# Shaping a minibinder against a MerR-family regulator

A helix-borne tyrosine, flanked by an arginine and a second tyrosine, marked this site on a MerR-family transcriptional regulator from Desulfarculus baarsii. All structures and outcomes here were computed, and none came from an assay.

Target: MKKQLGRPRPMAEETSTTVSYYTVAQVAAMTGVAASAIRYYDQQFEDYLALTRGPGRRRLFDDAAVARLRELRSLLTEQGLSVRQARQRLANAEHANPPADRLAAMEDKITSLEEQVRELRTIQARTLALVDRLAKGRP

Starting binder, 85 residues: PSEEEKMQTAIDLIERSMMYPEGSEEKKQLKEQARDYLKNNGSQFVDEFDAFLEEVEEHAEDEEPEESPFGNALERLMDKVRDNQ

Here is the predicted structure of the unmutated complex.
């Protein structure tokens, strides 16, 4: 009977030129994210995480995939995005925008939205004033 | 907002909570916020939401080609909400 472990121990402690793979359980221990959450987020972000499937269809993370999971965590927890918003952000980031450029774009969008809200409130106030003048000023 | 929109807002909080460690204060607060949101906005589905949370917390995980247990439970919850919208 042969162990499926192969030789994982030799790669655990050293600078390795081989790809290290982690199971969902190992990634859960590494990140503090529950295994069920990891499976759900693989389903929601399948294209972004791009996990390898091992024997028995097991999800396997390489180091790059673990880094991408940590980025998802940052998007949802630190940046407060919903899953839908995070999917949109990652799709847009296919242009490889630097983080500073993304922040600046968000700041510009916020500013533009604030201006639009201010303009809408001005229009609303003028419209209500006009309606009021028509209601009492024109017999 | 519709019952579906209310539930989606609560689910967004639950999805965020999944990124926090089990037992953390942040995870607990997000779950409470989601439930409180539904109650404060008059949702008819608070009991179903509570049952959903219990279901996803109790299940043992397995690996399968089907959707995750969380995803399956979420779809059942959203189907109930849509059917009664």
């Amino acid at each position: 009977m042969k162990k499926q472990l192969g030789r994982p121990r030799p790669m655990a402690e050293e600078t390795s030129t081989t790809v290290s793979y982690y199971t969902v359980a190992q990634v859960a221990a590494m990140t503090g994210v529950a295994a069920s959450a990891i499976r759900y987020y693989d389903q929601q972000f399948e294209d972004y995480l791009a996990l390898t499937r091992g024997p028995g269809r097991r999800r396997l993370f390489d180091d790059a995939a673990v880094a991408r999971l940590r980025e998802l965590r940052s998007l949802l927890t630190e940046q407060g995005l919903s899953v839908r918003q995070a999917r949109q952000r990652l799709a847009n980031a296919e242009h490889a925008n630097p983080p500073a450029d993304r922040l600046a774009a968000m700041e510009d969008k916020i500013t533009s939205l604030e201006e639009q809200v201010r303009e809408l409130r001005t229009i609303q106030a003028r419209t209500l004033a006009l309606v009021d003048r028509l209601a009492k000023g024109r017999p | 907002p519709s019952e579906e929109e209310k539930m989606q807002t609560a689910i967004d909080l639950i999805e965020r909570s999944m990124m926090y460690p089990e037992g953390s204060e942040e995870k607990k607060q997000l779950k409470e916020q989601a439930r409180d949101y539904l109650k404060n906005n008059g949702s008819q589905f608070v009991d179903e939401f509570d049952a959903f949370l219990e279901e996803v917390e109790e299940h043992a995980e397995d690996e399968e080609p089907e959707e995750s247990p969380f995803g399956n439970a979420l779809e059942r919850l959203m189907d109930k909400v849509r059917d009664n919208q």

The binder's first helix lay against the target's Tyr40, Tyr41 and Leu76, while a later loop reached Arg39. Every replacement below was made in the binder, on the best design so far.

## Trial 1: E63L, L74P

Loop residue Glu63 formed a salt bridge with the target's Arg39, and Leu74 in helix 4 grazed Tyr40. With both replaced, the design ranked far worse, and no reliable pose emerged. Leucine cannot pair with arginine and proline disrupts helices, so either could have been responsible.

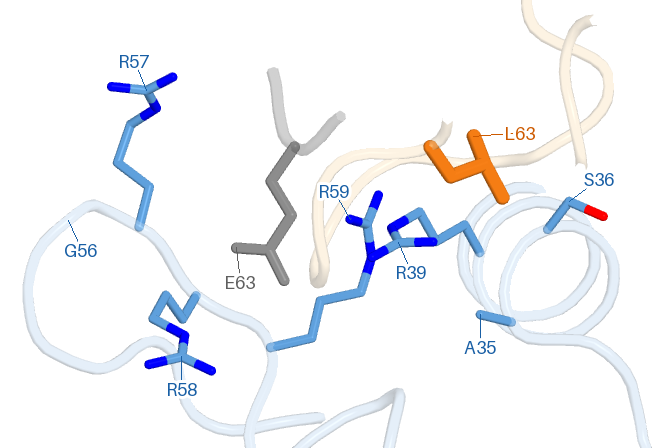
E63L overlaid on the earlier pose near target Arg39, with the old side chain gray, the new one orange and target residues blue. In every panel, a dashed line is a polar contact in that particular model; the discussion ignores those that don't recur across predictions.

## Trial 2: E15I, E63Q

Glu15 in helix 1 hydrogen-bonded to the target's Tyr40 and Tyr41 and touched Val83, while Glu63 paired with Arg39. Predicted affinity decreased sharply, leaving the binder's placement uncertain. Removing both carboxylates probably loosened two separate anchors.

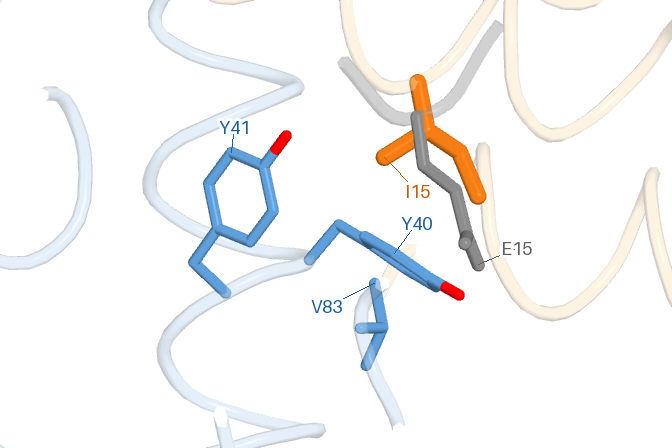
E15I beside target Tyr40, Tyr41 and Val83.

## Trial 3: R16W, P21Q, E63W

Arg16 in helix 1 hydrogen-bonded to the backbone of target Leu76 and Gly80. Loop residue Pro21 brushed Gly32, and Glu63 held Arg39. The variant ranked much lower and had no credible pose. Tryptophan was presumably a poor substitute at the two charged positions.

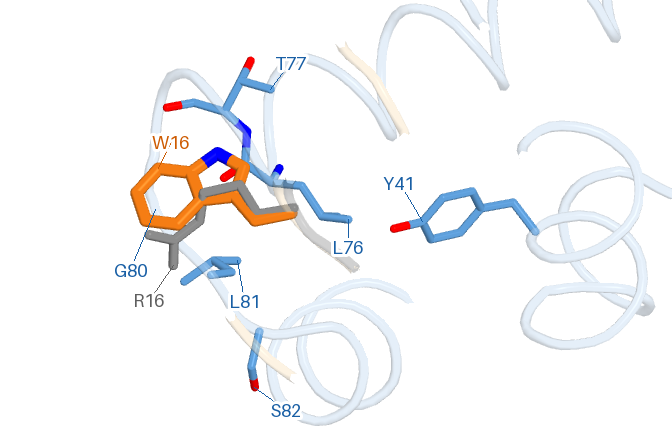
R16W overlaid on the earlier pose near target Leu76, Thr77 and Gly80.

## Trial 4: M18S, L74K

Met18 in helix 1 rested on the target's Ala37 and Tyr40, and Leu74 lay at the edge of that tyrosine. The pair was expected to hurt binding. Ser18 hydrogen-bonded to Tyr41 and Lys74 to Tyr40, but these bonds apparently did not repay the lost nonpolar packing.

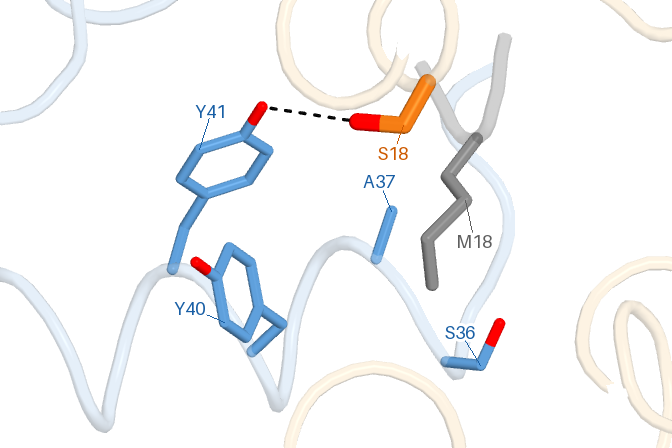
M18S near target Ala37, Tyr40 and Tyr41.

## Trial 5: Y20W, P21Y

In the loop after helix 1, Tyr20 leaned on the target's Thr77 and Pro21 skimmed Gly32. This design ranked lower. Both new rings packed against those same partners, but binder Arg16 lost its bond to Gly80 and Met19 left Thr77. The added bulk may have displaced these neighbours.

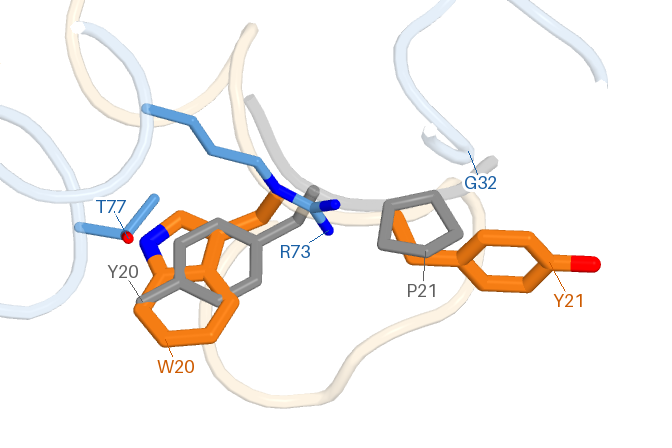
Y20W and P21Y near target Gly32, Arg73 and Thr77.

## Trial 6: Y20V, Q29L

Tyr20 covered the target's Thr77, whereas Gln29 in helix 2 had no lasting target contact. Predicted affinity decreased. Val20 hardly reached Thr77, binder Met19 lost it too, and Leu29 stayed off the interface. Valine was probably too short to cover this patch.

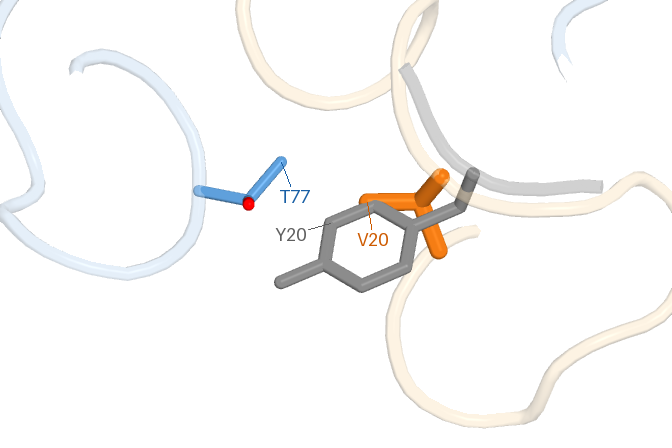
Y20V beside target Thr77.

## Trial 7: D12K, R16H, E63Q

Asp12 in helix 1 touched the target's Ser82, Arg16 bound backbone at Leu76 and Gly80, and Glu63 paired with Arg39. A much weaker binder was predicted, without a dependable pose. Histidine lacks arginine's reach and glutamine lacks glutamate's charge, though the charge reversal at 12 may also have mattered.

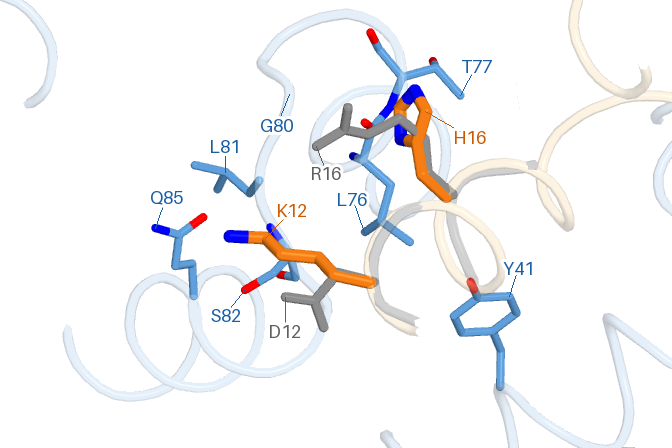
R16H and D12K overlaid on the earlier pose near target Leu76, Gly80 and Ser82.

## Trial 8: M19F, Y20V

Met19 in helix 1 nestled among the target's Val33, Tyr41, Leu72, Arg73, Leu76 and Thr77, with Tyr20 also on Thr77. The result ranked worse. Phe19 kept all but Leu72, Val20 made no steady contact, and binder Arg16 lost both backbone bonds. A rigid ring may have fitted less well than methionine, but Y20V had already appeared in a lower-ranked design.

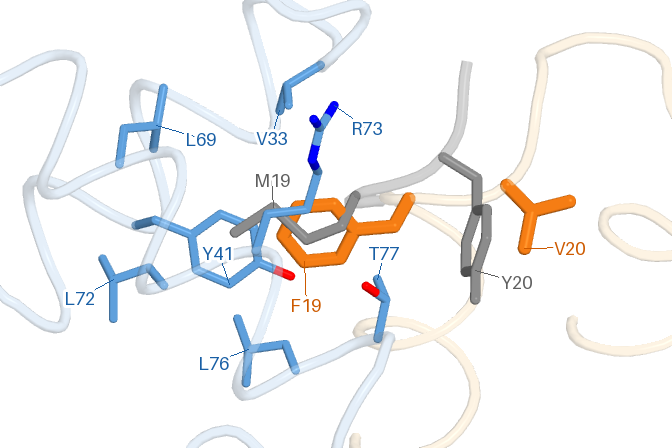
M19F and Y20V near target Tyr41, Leu72, Leu76 and Thr77.

## Trial 9: D12E, R16E

Asp12 sat against the target's Ser82, and Arg16 donated hydrogen bonds to Leu76 and Gly80. This variant was expected to be a weaker binder. Glu12 kept Ser82, but Glu16 disengaged, and binder Met19 lost Val33 and Leu72. A carboxylate cannot donate to backbone carbonyls, making R16E the likelier cause.

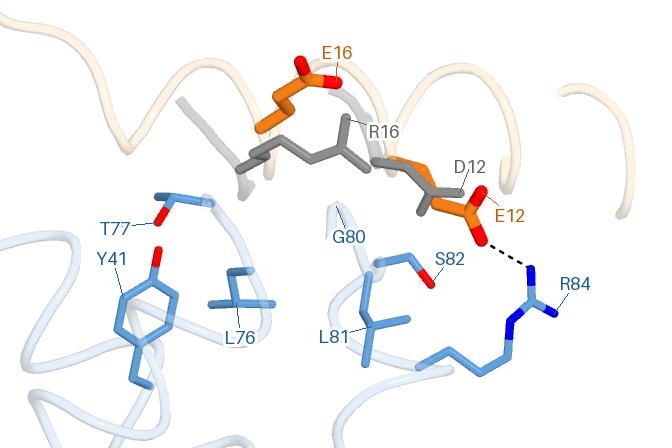
R16E and D12E near target Leu76, Gly80 and Ser82.

## Trial 10: E15V, Y20H

Glu15 engaged both target tyrosines, and Tyr20 lay on Thr77. The design ranked far lower, with no trustworthy pose. Like isoleucine earlier, valine offered no side-chain hydrogen bond to Tyr40 and is less suited to a helix, although His20 could have contributed. The starting binder remained the best design so far.

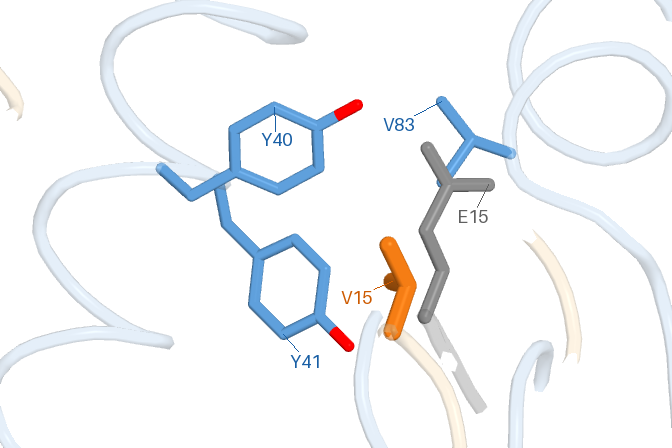
E15V beside target Tyr40, Tyr41 and Val83.

## Trial 11: K31T, S68D

Lys31 in helix 2 had no steady target partner, while loop residue Ser68 touched the target's Tyr40. Predicted affinity increased, and both replacements were carried forward. Thr31 stayed off the interface, Asp68 touched Tyr40 and Gln43, and binder Glu67 gained salt bridges with Arg53 and Arg59. A more acidic loop plausibly suited this arginine-rich surface.

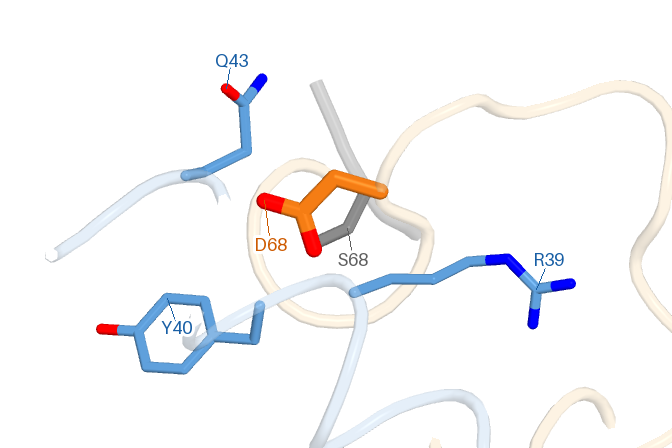
S68D near target Arg39, Tyr40 and Gln43.

## Trial 12: Q8E, R16K, D68S

Gln8 in helix 1 made no lasting contact, Arg16 bound the target's Leu76 and Gly80, and Asp68 touched Tyr40 and Gln43. The variant ranked far worse. Glu8 only grazed Arg84, Lys16 retained just Gly80, and with Ser68 restored, binder Glu67 lost its salt bridges. Positive charge alone seemed unable to replace arginine's branched set of donors, though the reversion clouded the comparison.

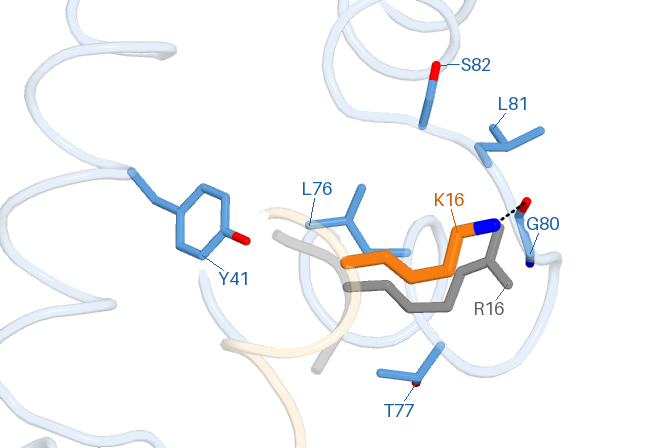
R16K near target Leu76 and Gly80.

## Trial 13: A34G, P69V

Ala34 in helix 2 lay off the interface, and Pro69 in helix 4 just brushed the target's Arg39. This pair ranked higher and was kept. Neither new residue held the target. Binder Ala60 and Asp62 gained backbone hydrogen bonds to Ser36 and Arg39, respectively, while Glu67 lost its salt bridges. Removing proline may have let the loop resettle, but the contacts did not clearly explain the gain.

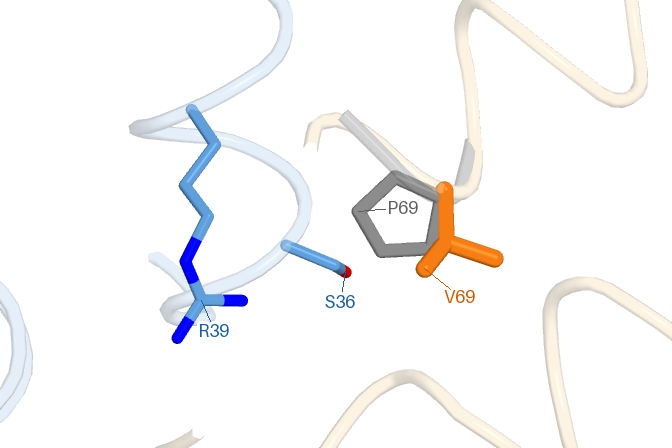
P69V near target Ser36 and Arg39.

## Trial 14: R16N, M19L

Arg16 still bound the target's Leu76 and Gly80, and Met19 filled the neighbouring nonpolar patch. Predicted affinity decreased substantially. Asn16 bonded to the backbone of Leu81 instead, and Leu19 touched Tyr41, Leu76 and Thr77 but missed Val33, Leu72 and Arg73. Both side chains probably lacked the necessary reach.

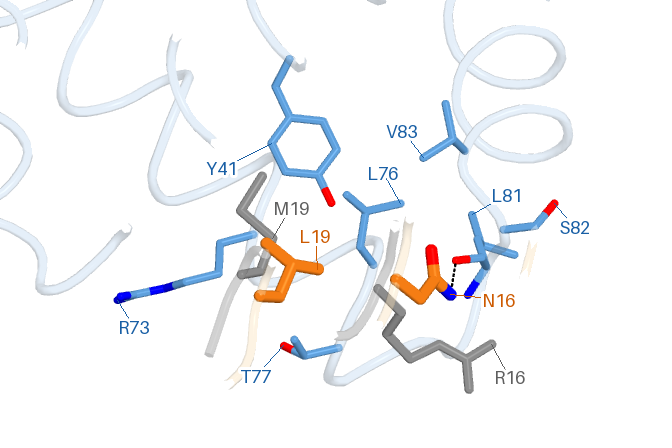
M19L and R16N near target Tyr41, Leu76 and Leu81.

## Trial 15: D62Y, P65G, F70L

Asp62 in helix 3 and Pro65 in the loop each made a backbone hydrogen bond with the target's Arg39, and Phe70 in helix 4 lay against Tyr40. The design ranked better, so all three were carried forward. Tyr62 made no steady contact, Gly65 kept its bond, and Leu70 touched both Ser36 and Tyr40. A snugger leucine or a more flexible loop could have accounted for the gain.

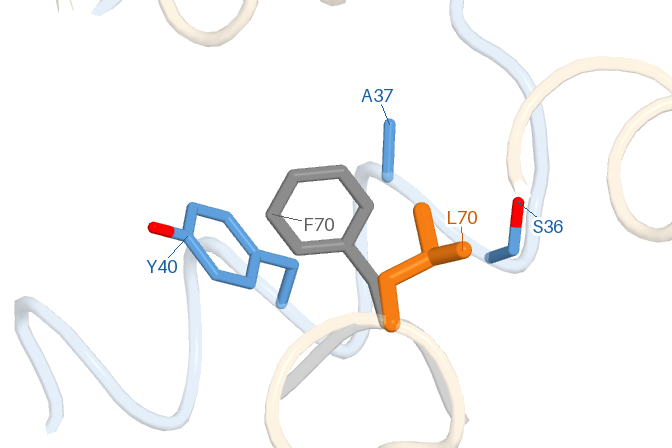
F70L near target Ser36, Ala37 and Tyr40.

## Trial 16: R16V, E66V

Arg16 held the target's backbone at Leu76 and Gly80. Loop residue Glu66 lay against Arg58 and bound Arg59 through hydrogen bonds and a salt bridge. These replacements were expected to hurt binding greatly. The pose shifted, with Val16 on Leu76 and Thr77, and Val66 on Ser36 and Arg39. Nonpolar contact apparently could not replace the two polar anchors.

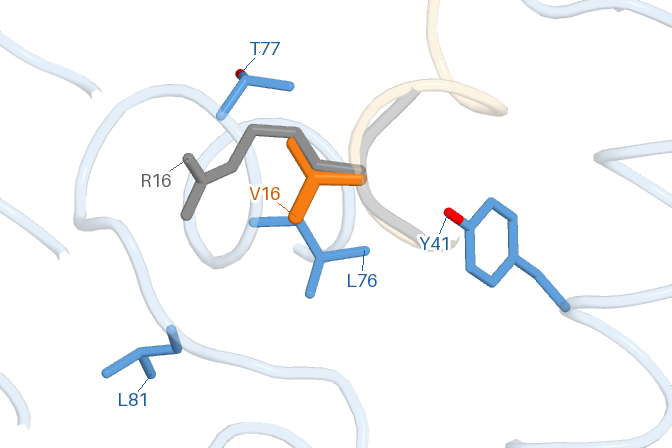
R16V near target Leu76 and Thr77, with the old binder overlaid on the new pose.

## What the predictions favor

The best design overall came from trial 15. It carried K31T, A34G, D62Y, P65G, S68D, P69V and F70L, ranked far better than the start, and had a confidently predicted interface.

Final binder: PSEEEKMQTAIDLIERSMMYPEGSEEKKQLTEQGRDYLKNNGSQFVDEFDAFLEEVEEHAEYEEGEEDVLGNALERLMDKVRDNQ

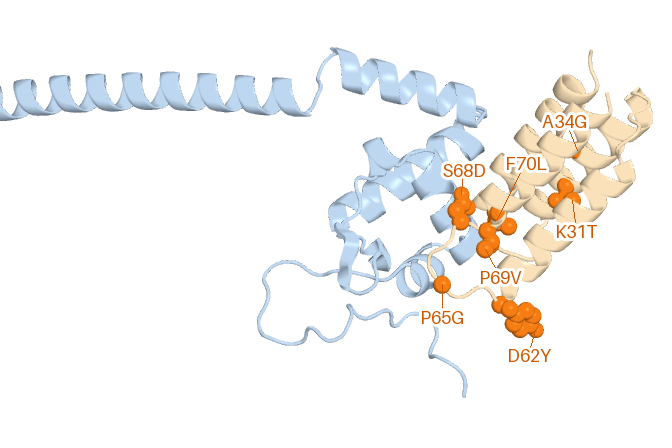
The final complex, with the target pale blue, the binder pale orange and the changed side chains as orange spheres.

The predictions favored leaving the binder's first helix intact. That meant Glu15 bonding to the target's tyrosines, Arg16 reaching the backbone of Leu76 and Gly80, and flexible, nonpolar Met18 and Met19 on either side of Tyr41. Just beyond the helix, Tyr20 covered Thr77.

Along the later loop, they favored acidic side chains, with Glu63 facing the target's Arg39, Glu66 facing Arg59 and Asp68 beside Tyr40. The binder's Leu70 and Leu74 added nonpolar cover on that tyrosine.

The changes to avoid were replacing Arg16, removing the charge at 15, 63 or 66, and swapping the methionines for shorter or stiffer residues. Every trial combined replacements, so these single-position preferences remain inferences.